The target is a cAMP phosphodiesterase from Synechococcus sp. KORDI-100, possibly a single domain of it.

Target sequence: MVNAQAQPAKTKPATNVELNTYLQISAVTFCVARTSGLDFRKSMQVALAGVGNVIFSKHGGVVAGNPKPLTEQQFASNTALNVVSGALRGCPKQVPAKQKEEFNKFLEEAKKSGG

Starting nanobody, numbered sequentially along the chain: QVQLQESGGGLVQAGGSLRLSCAASGRTSGILQMGWFRQAPGKEREFVAAIILIADSTNYADSVKGRFTISRDNAKNTVYLQMNSLKPEDTAVYYCAAESLPRLGTGYAYWGQGTQVTVSS

Predicted structure:
Amino acid sequence: MVNAQAQPAKTKPATNVELNTYLQISAVTFCVARTSGLDFRKSMQVALAGVGNVIFSKHGGVVAGNPKPLTEQQFASNTALNVVSGALRGCPKQVPAKQKEEFNKFLEEAKKSGG
Amino acid sequence: QVQLQESGGGLVQAGGSLRLSCAASGRTSGILQMGWFRQAPGKEREFVAAIILIADSTNYADSVKGRFTISRDNAKNTVYLQMNSLKPEDTAVYYCAAESLPRLGTGYAYWGQGTQVTVSS
Repeated sequence: MVNAQAQPAKTKPATNVELNTYLQISAVTFCVARTSGLDFRKSMQVALAGVGNVIFSKHGGVVAGNPKPLTEQQFASNTALNVVSGALRGCPKQVPAKQKEEFNKFLEEAKKSGG
Repeated sequence: QVQLQESGGGLVQAGGSLRLSCAASGRTSGILQMGWFRQAPGKEREFVAAIILIADSTNYADSVKGRFTISRDNAKNTVYLQMNSLKPEDTAVYYCAAESLPRLGTGYAYWGQGTQVTVSS
């Protein structure tokens, strides 16, 4: 997401504390959306959009530990993992069995890959 | 770790349609997202469309919105790019790409060989 009219305003990279806070809010947003009747895809879209707006507008797309602005794709993929992880802790019944299974397989693969 | 194989490219008249497929194999449980890029002669490779598998979330380049649709078949570890209303400007080699373990956070680390799409006027 790029502001075509401006040089980057004075923005600061998101700290790890800020990022963790945004991700907690995003997971709660997902859970509330699901409980309110939105399907999984719409609930993820809403959750990702909120945190994305903050990361790209307030922080210029830059997070701690990465000197270059994230692309929308890099942001979306990593944020989606974190939202599902948070939802499994906070509203596990609101994560469909398919996504829970996919997440668990991803975690098992991560243990094998070390990364 | 992950191998990607594209299919479905070819020659088509302007206004026509094609459907590309990308089959993933290997350690596919670690795939986070899959996408399509394209490269025309003399141009840089450009993003076309992507799907984040766990979120079932899609993104498109502005130049293809409304004409192209990305989708997936979980059972086959396959993503598709339905390309409608094709224009000569869509002529390019189309590459399937994936972000997957162990290389997360740095973009697409796994790439197919590419499939040629040629749109004649």

All structures and binding effects described here are computed, and however plausible they look, none has been measured.

The first variant combines G30R and L32I in CDR1 with L104F in CDR3, and predicted affinity decreases sharply. In the starting design, G30 grazes the target's F106 and E109, L32 rests against its S77 and L81, and L104 leans on F106. All three replacements change bulk or shape near one helical surface, so crowding is possible, but the variant has no reliable modelled pose to check.

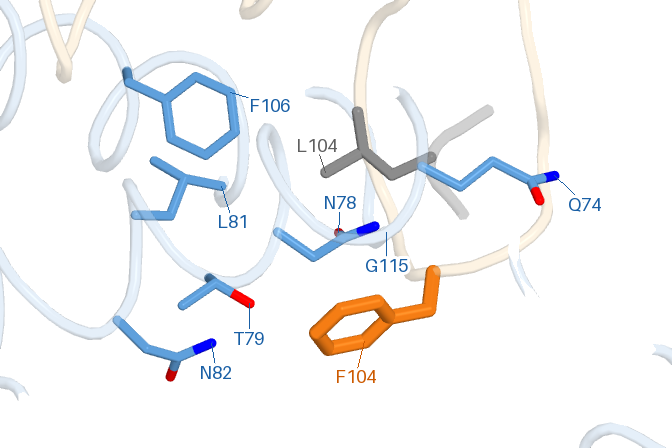
L104F near target N78, L81 and F106, with the variant overlaid on the earlier pose, the old side chain gray, the new one orange and target residues blue. Throughout, dashed lines are the polar contacts of just the one model drawn; only those that persist from model to model count as bonds in the text.

Making R27Y, I54F and P102Q in the starting design also brings a large decrease in predicted affinity. Tyrosine cannot keep R27's salt bridge to target E109, and phenylalanine enlarges a CDR2 side chain already touching target V84 and F103. P102 only brushes the target's S113, though proline may help shape CDR3. The complex is too uncertain to separate these effects.

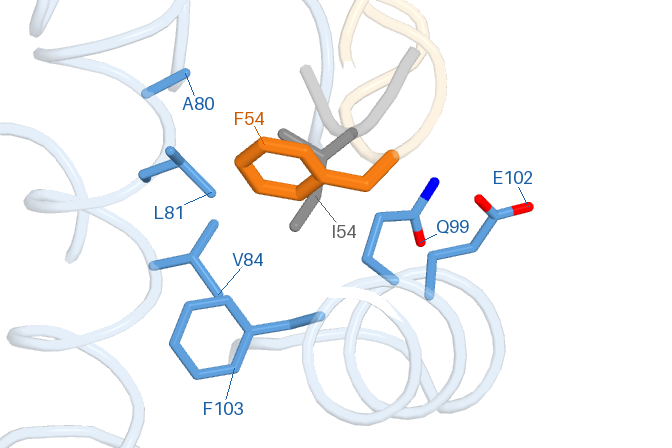
I54F beside target A80, L81, V84 and F103.

With Y108D alone, predicted affinity decreases steeply. This CDR3 tyrosine makes only glancing contact with target Q73, which hardly explains so large a loss. No dependable pose emerges; perhaps the ring supports the loop in a way a small, charged aspartate cannot.

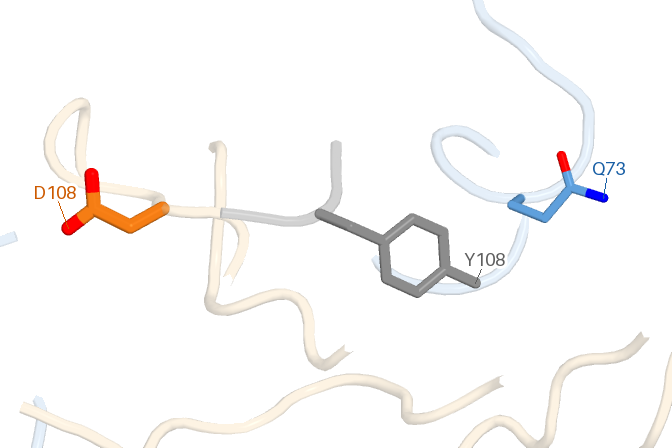
Y108D near target Q73, with the variant overlaid on the earlier pose.

Next comes I54F by itself, and predicted affinity decreases greatly. A phenylalanine would seem chemically suited to the hydrophobic V84 and F103 of the target, yet the binder no longer settles into a convincing position. With its present neighbours, the ring may not fit where isoleucine does.

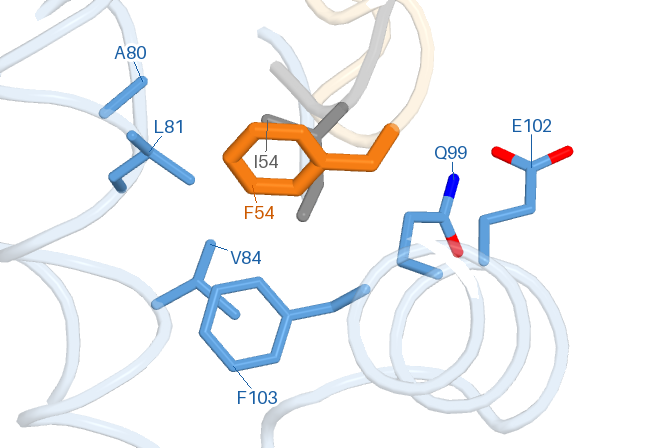
I54F among target A80, L81, V84, Q99, E102 and F103.

S29I, I52Y and A55I together produce a large decrease in predicted affinity. In the starting design, S29 touches target K105, I52 lies against A76 and S77, and A55 meets M44. Each replacement is bigger and could hold the surfaces apart, although without a trustworthy pose that remains a guess.

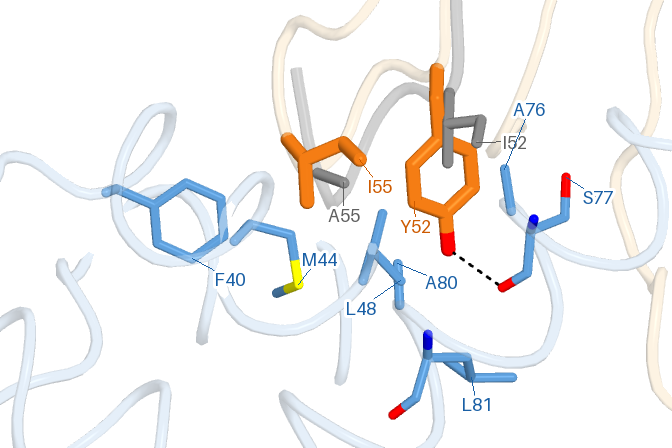
I52Y and A55I with target F40, M44, A76 and S77.

When CDR2 receives D56E, predicted affinity increases. The aspartate has a salt bridge and a backbone hydrogen bond with target R41. Glutamate keeps both, and adds a salt bridge to target K98 and a hydrogen bond to Q99. The extra methylene probably lets the carboxylate reach further across this basic patch. Binder L104 loses touch with target F106, but this variant becomes the best design so far.

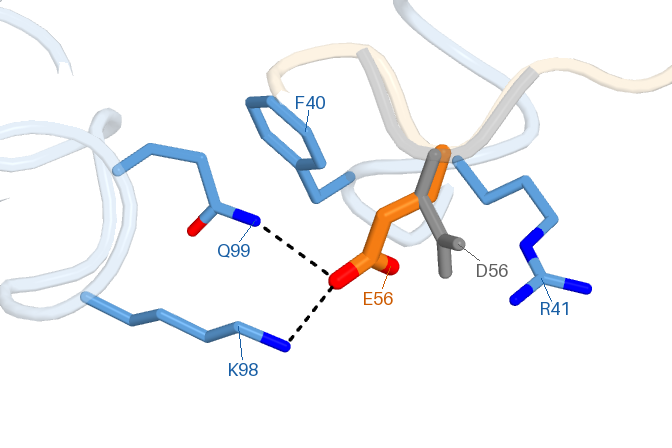
D56E with target F40, R41, K98 and Q99.

Adding L53R to that design decreases predicted affinity. The CDR2 leucine scarcely reaches target E102, whereas arginine forms a salt bridge with it. The contacts look favourable and do not explain the loss, though a salt bridge need not repay the cost of desolvating its charges. Leucine stays.

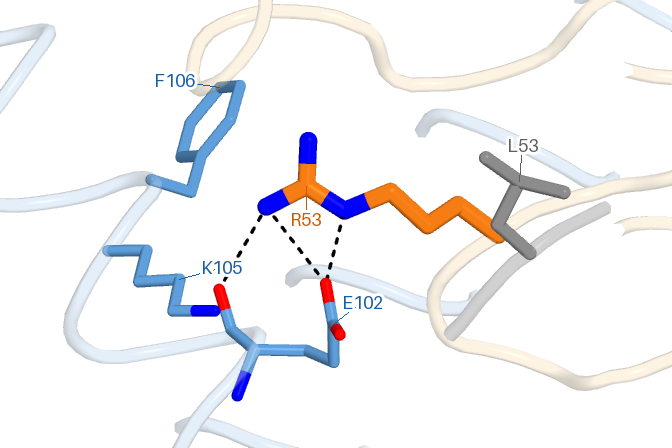
L53R near target E102, K105 and F106.

The next variant adds L32T, I54F and N59L to the D56E design, and predicted affinity increases strongly. T32 retains leucine's contacts with target L81 and F106 and hydrogen bonds to S77. F54 trades contacts with target V84 and Q99 for L81, E102 and F106, while keeping A80 and F103. L59 lies along the target's E72 and Q73, where asparagine only skimmed Q73.

Since I54F alone lowered predicted affinity in the starting design, its surroundings seem to matter. Positions 32 and 54 both touch target L81 and F106, so the smaller threonine may make room for the ring, although no variant isolates that pairing. All three mutations are carried forward in the best design so far.

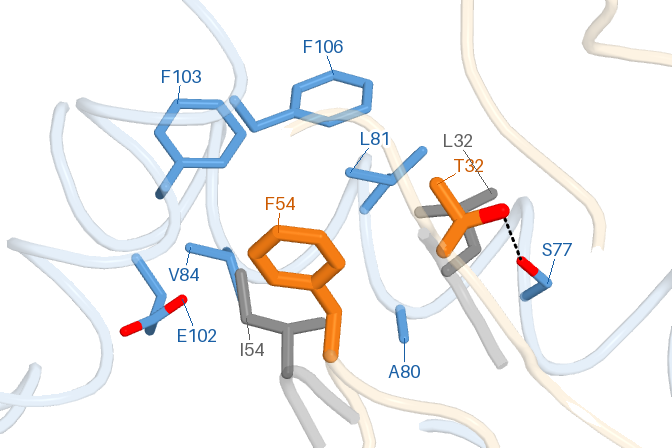
I54F and L32T with target S77, A80, L81, F103 and F106.

Q33R, combined with the reversions F54I and E56D, decreases predicted affinity substantially. R33 lies against target Q73 and Q74, and I54 still reaches the hydrophobic patch. D56 pairs with target R41 but lacks glutamate's links to K98 and Q99. Binder T32 and E99 both lose their hydrogen bonds to target S77, which may matter, but the loss cannot be assigned to one mutation.

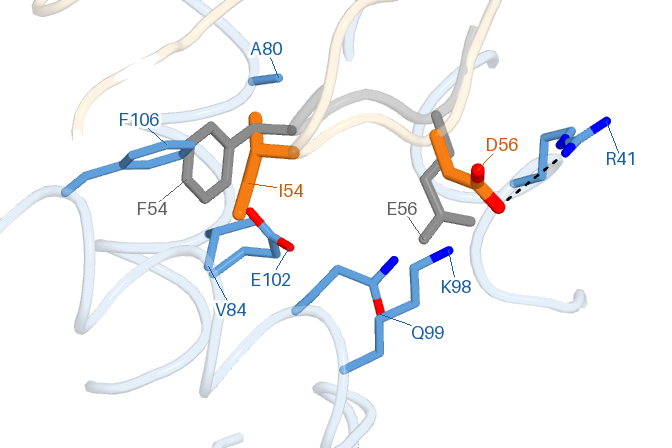
F54I and E56D with target R41, V84, K98, Q99 and F106.

With only F54M made in the best design so far, there is a large decrease in predicted affinity. Methionine touches every target residue that phenylalanine does, plus V84 and Q99, so the range of contacts is no guide. A flat, rigid ring probably fills the space by target F103 and F106 better than a flexible chain.

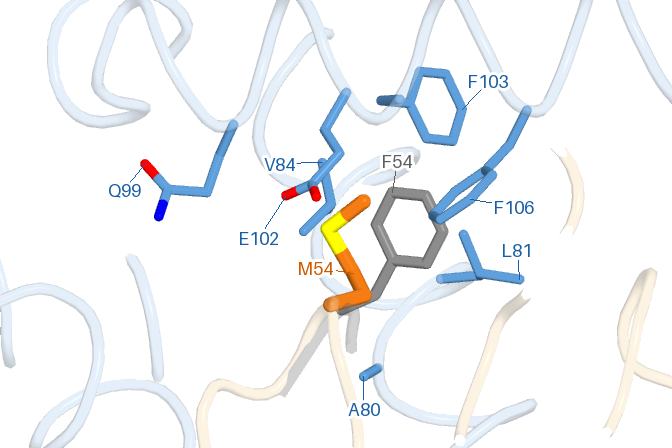
F54M with target A80, L81, V84, F103 and F106.

Three CDR2 mutations, I52P, F54I and A55V, decrease predicted affinity markedly, leaving no credible pose. Proline restricts the backbone where I52 contacts target Q73, A76 and S77. The ring at 54 is gone, and valine adds bulk where A55 sits just short of target F40, M44 and A80. Any of these could contribute.

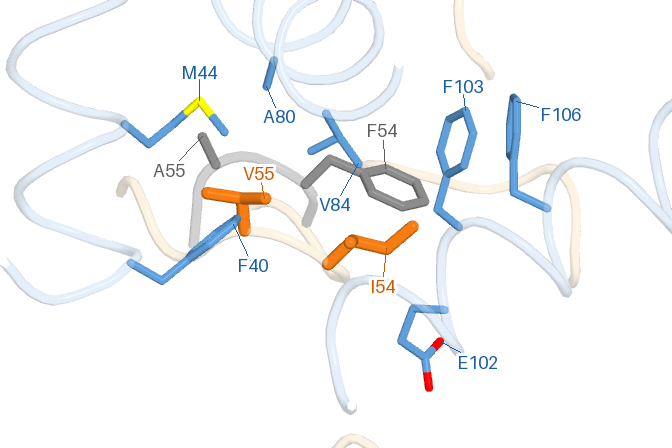
F54I and A55V near target F40, M44, F103 and F106, with the variant overlaid on the earlier pose.

For E99Y in CDR3, predicted affinity decreases by a wide margin. The binder's glutamate hydrogen bonds to target S77, whereas tyrosine finds no lasting partner. Nearby, L101 loses contact with target E109 and L104 with F106. This suggests that E99 both anchors the loop and helps position its hydrophobic residues.

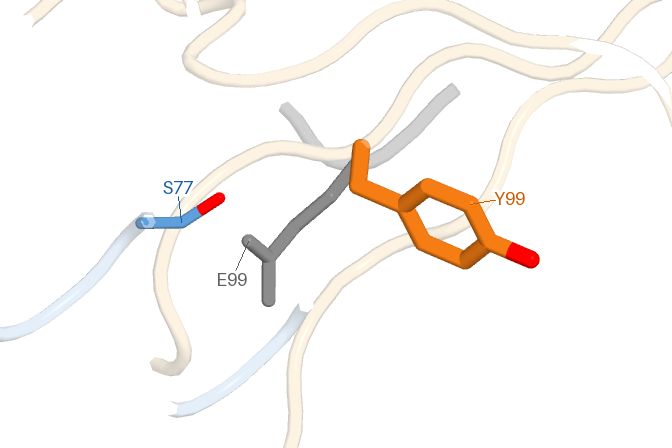
E99Y beside target S77.

A variant carrying S29D, F54I and L101F shows decreased predicted affinity. D29 still touches target K105 but brings a negative charge close to E109. I54 lacks the ring's contacts with target E102 and F106, and T32's hydrogen bond to S77 disappears. F101 keeps leucine's partners and also reaches target S113, but any benefit seems outweighed.

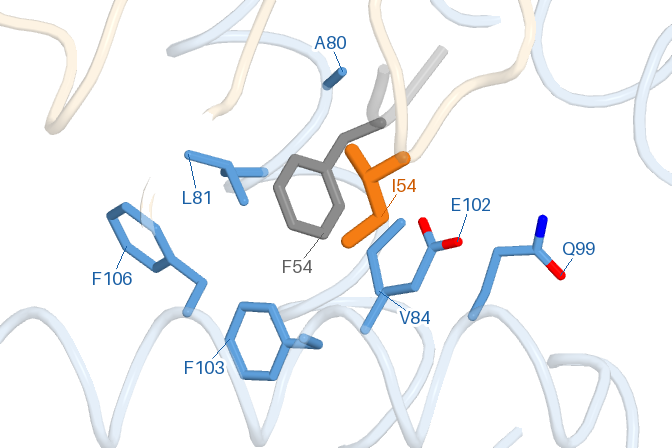
F54I with target A80, L81, V84, F103 and F106.

Introducing Q33Y, F54Y and T106V decreases predicted affinity heavily. Binder Q33 is only lightly engaged with target Q73 and S77, as is T106 with Q74. Y54 would bring a hydroxyl into a largely hydrophobic site, and Y33 a bulky ring close to S77. Either could be costly, but the pose is too doubtful to tell.

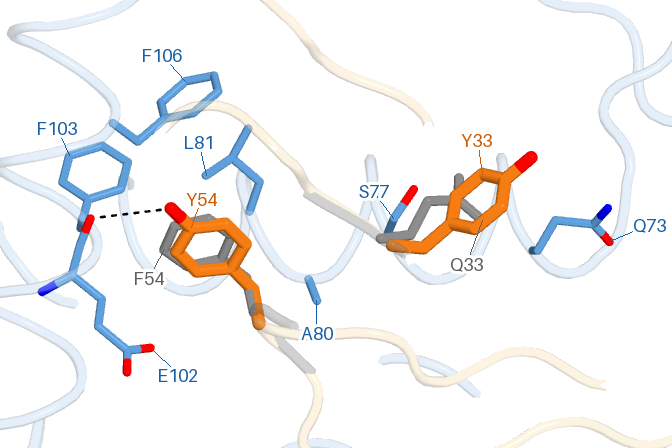
F54Y and Q33Y with target Q73, S77, L81, F103 and F106.

With S29A, I52R and A55R, the decrease in predicted affinity is again large. Alanine removes a hydroxyl near target K105. The arginines put long, charged chains where I52 meets target A76 and S77 and where A55 faces F40, R41 and M44. Crowding and repulsion from R41 are plausible, though no reliable pose confirms them.

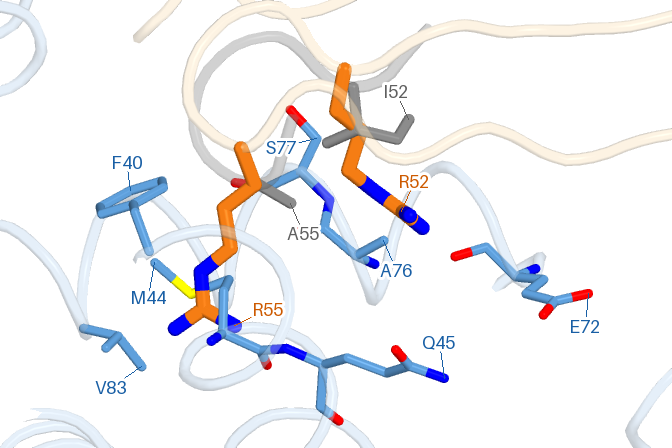
I52R and A55R near target F40, M44, A76 and S77, with the variant overlaid on the earlier pose.

L53R is now made in the design carrying T32, F54, E56 and L59, and predicted affinity increases. L53 has no persistent target contact here. Arginine forms a salt bridge with target E102, as it did before, but this time also hydrogen bonds to that residue's backbone. Binder E56 regains its backbone hydrogen bond with target R41, while L104 leaves F106. The opposite outcomes of the same mutation suggest that the altered neighbours, perhaps F54, place the arginine better. The mutation is kept.

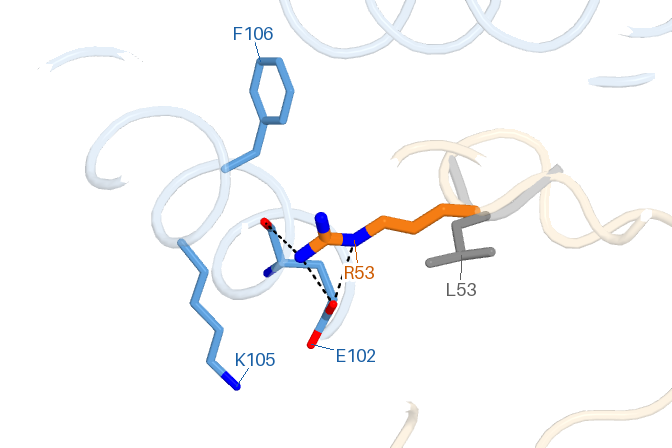
L53R with target E102, K105 and F106.

This variant is the best overall. It carries L32T, L53R, I54F, D56E and N59L, with a confidently modelled interface and a large increase in predicted affinity over the start.

Final sequence: QVQLQESGGGLVQAGGSLRLSCAASGRTSGITQMGWFRQAPGKEREFVAAIIRFAESTLYADSVKGRFTISRDNAKNTVYLQMNSLKPEDTAVYYCAAESLPRLGTGYAYWGQGTQVTVSS

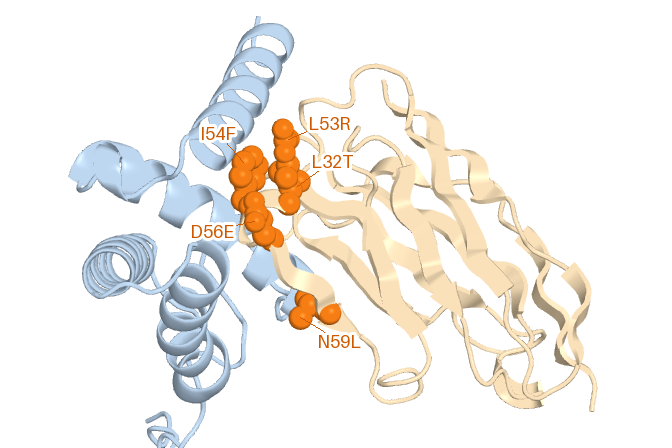
The final complex, with the target pale blue, the binder pale orange and the side chains that differ from the start as orange spheres.

The predictions favor a binder that covers the target's hydrophobic patch of A80, L81, V84, F103 and F106 with phenylalanine at 54, in a setting that includes the small, polar T32. Target S77 is best served by hydrogen bonds from T32 and E99. Around that centre, the favored design has a long acidic side chain at 56 near target R41, K98 and Q99, and arginines at 53 and 27 pairing with target E102 and E109. Aliphatic I52 and L59 lie along the helix bearing target Q73, L101 covers F106 and A110, and Y108 is worth keeping despite its modest contact.

The predictions disfavor methionine at 54, tyrosine at 99 and aspartate at 108. More tentatively, since these came in combinations, they argue against extra bulk at 33, 52 and 55 and an acid at 29 beside target E109. F54 and R53 are favored only with suitable neighbours, so neither should be expected to help in isolation.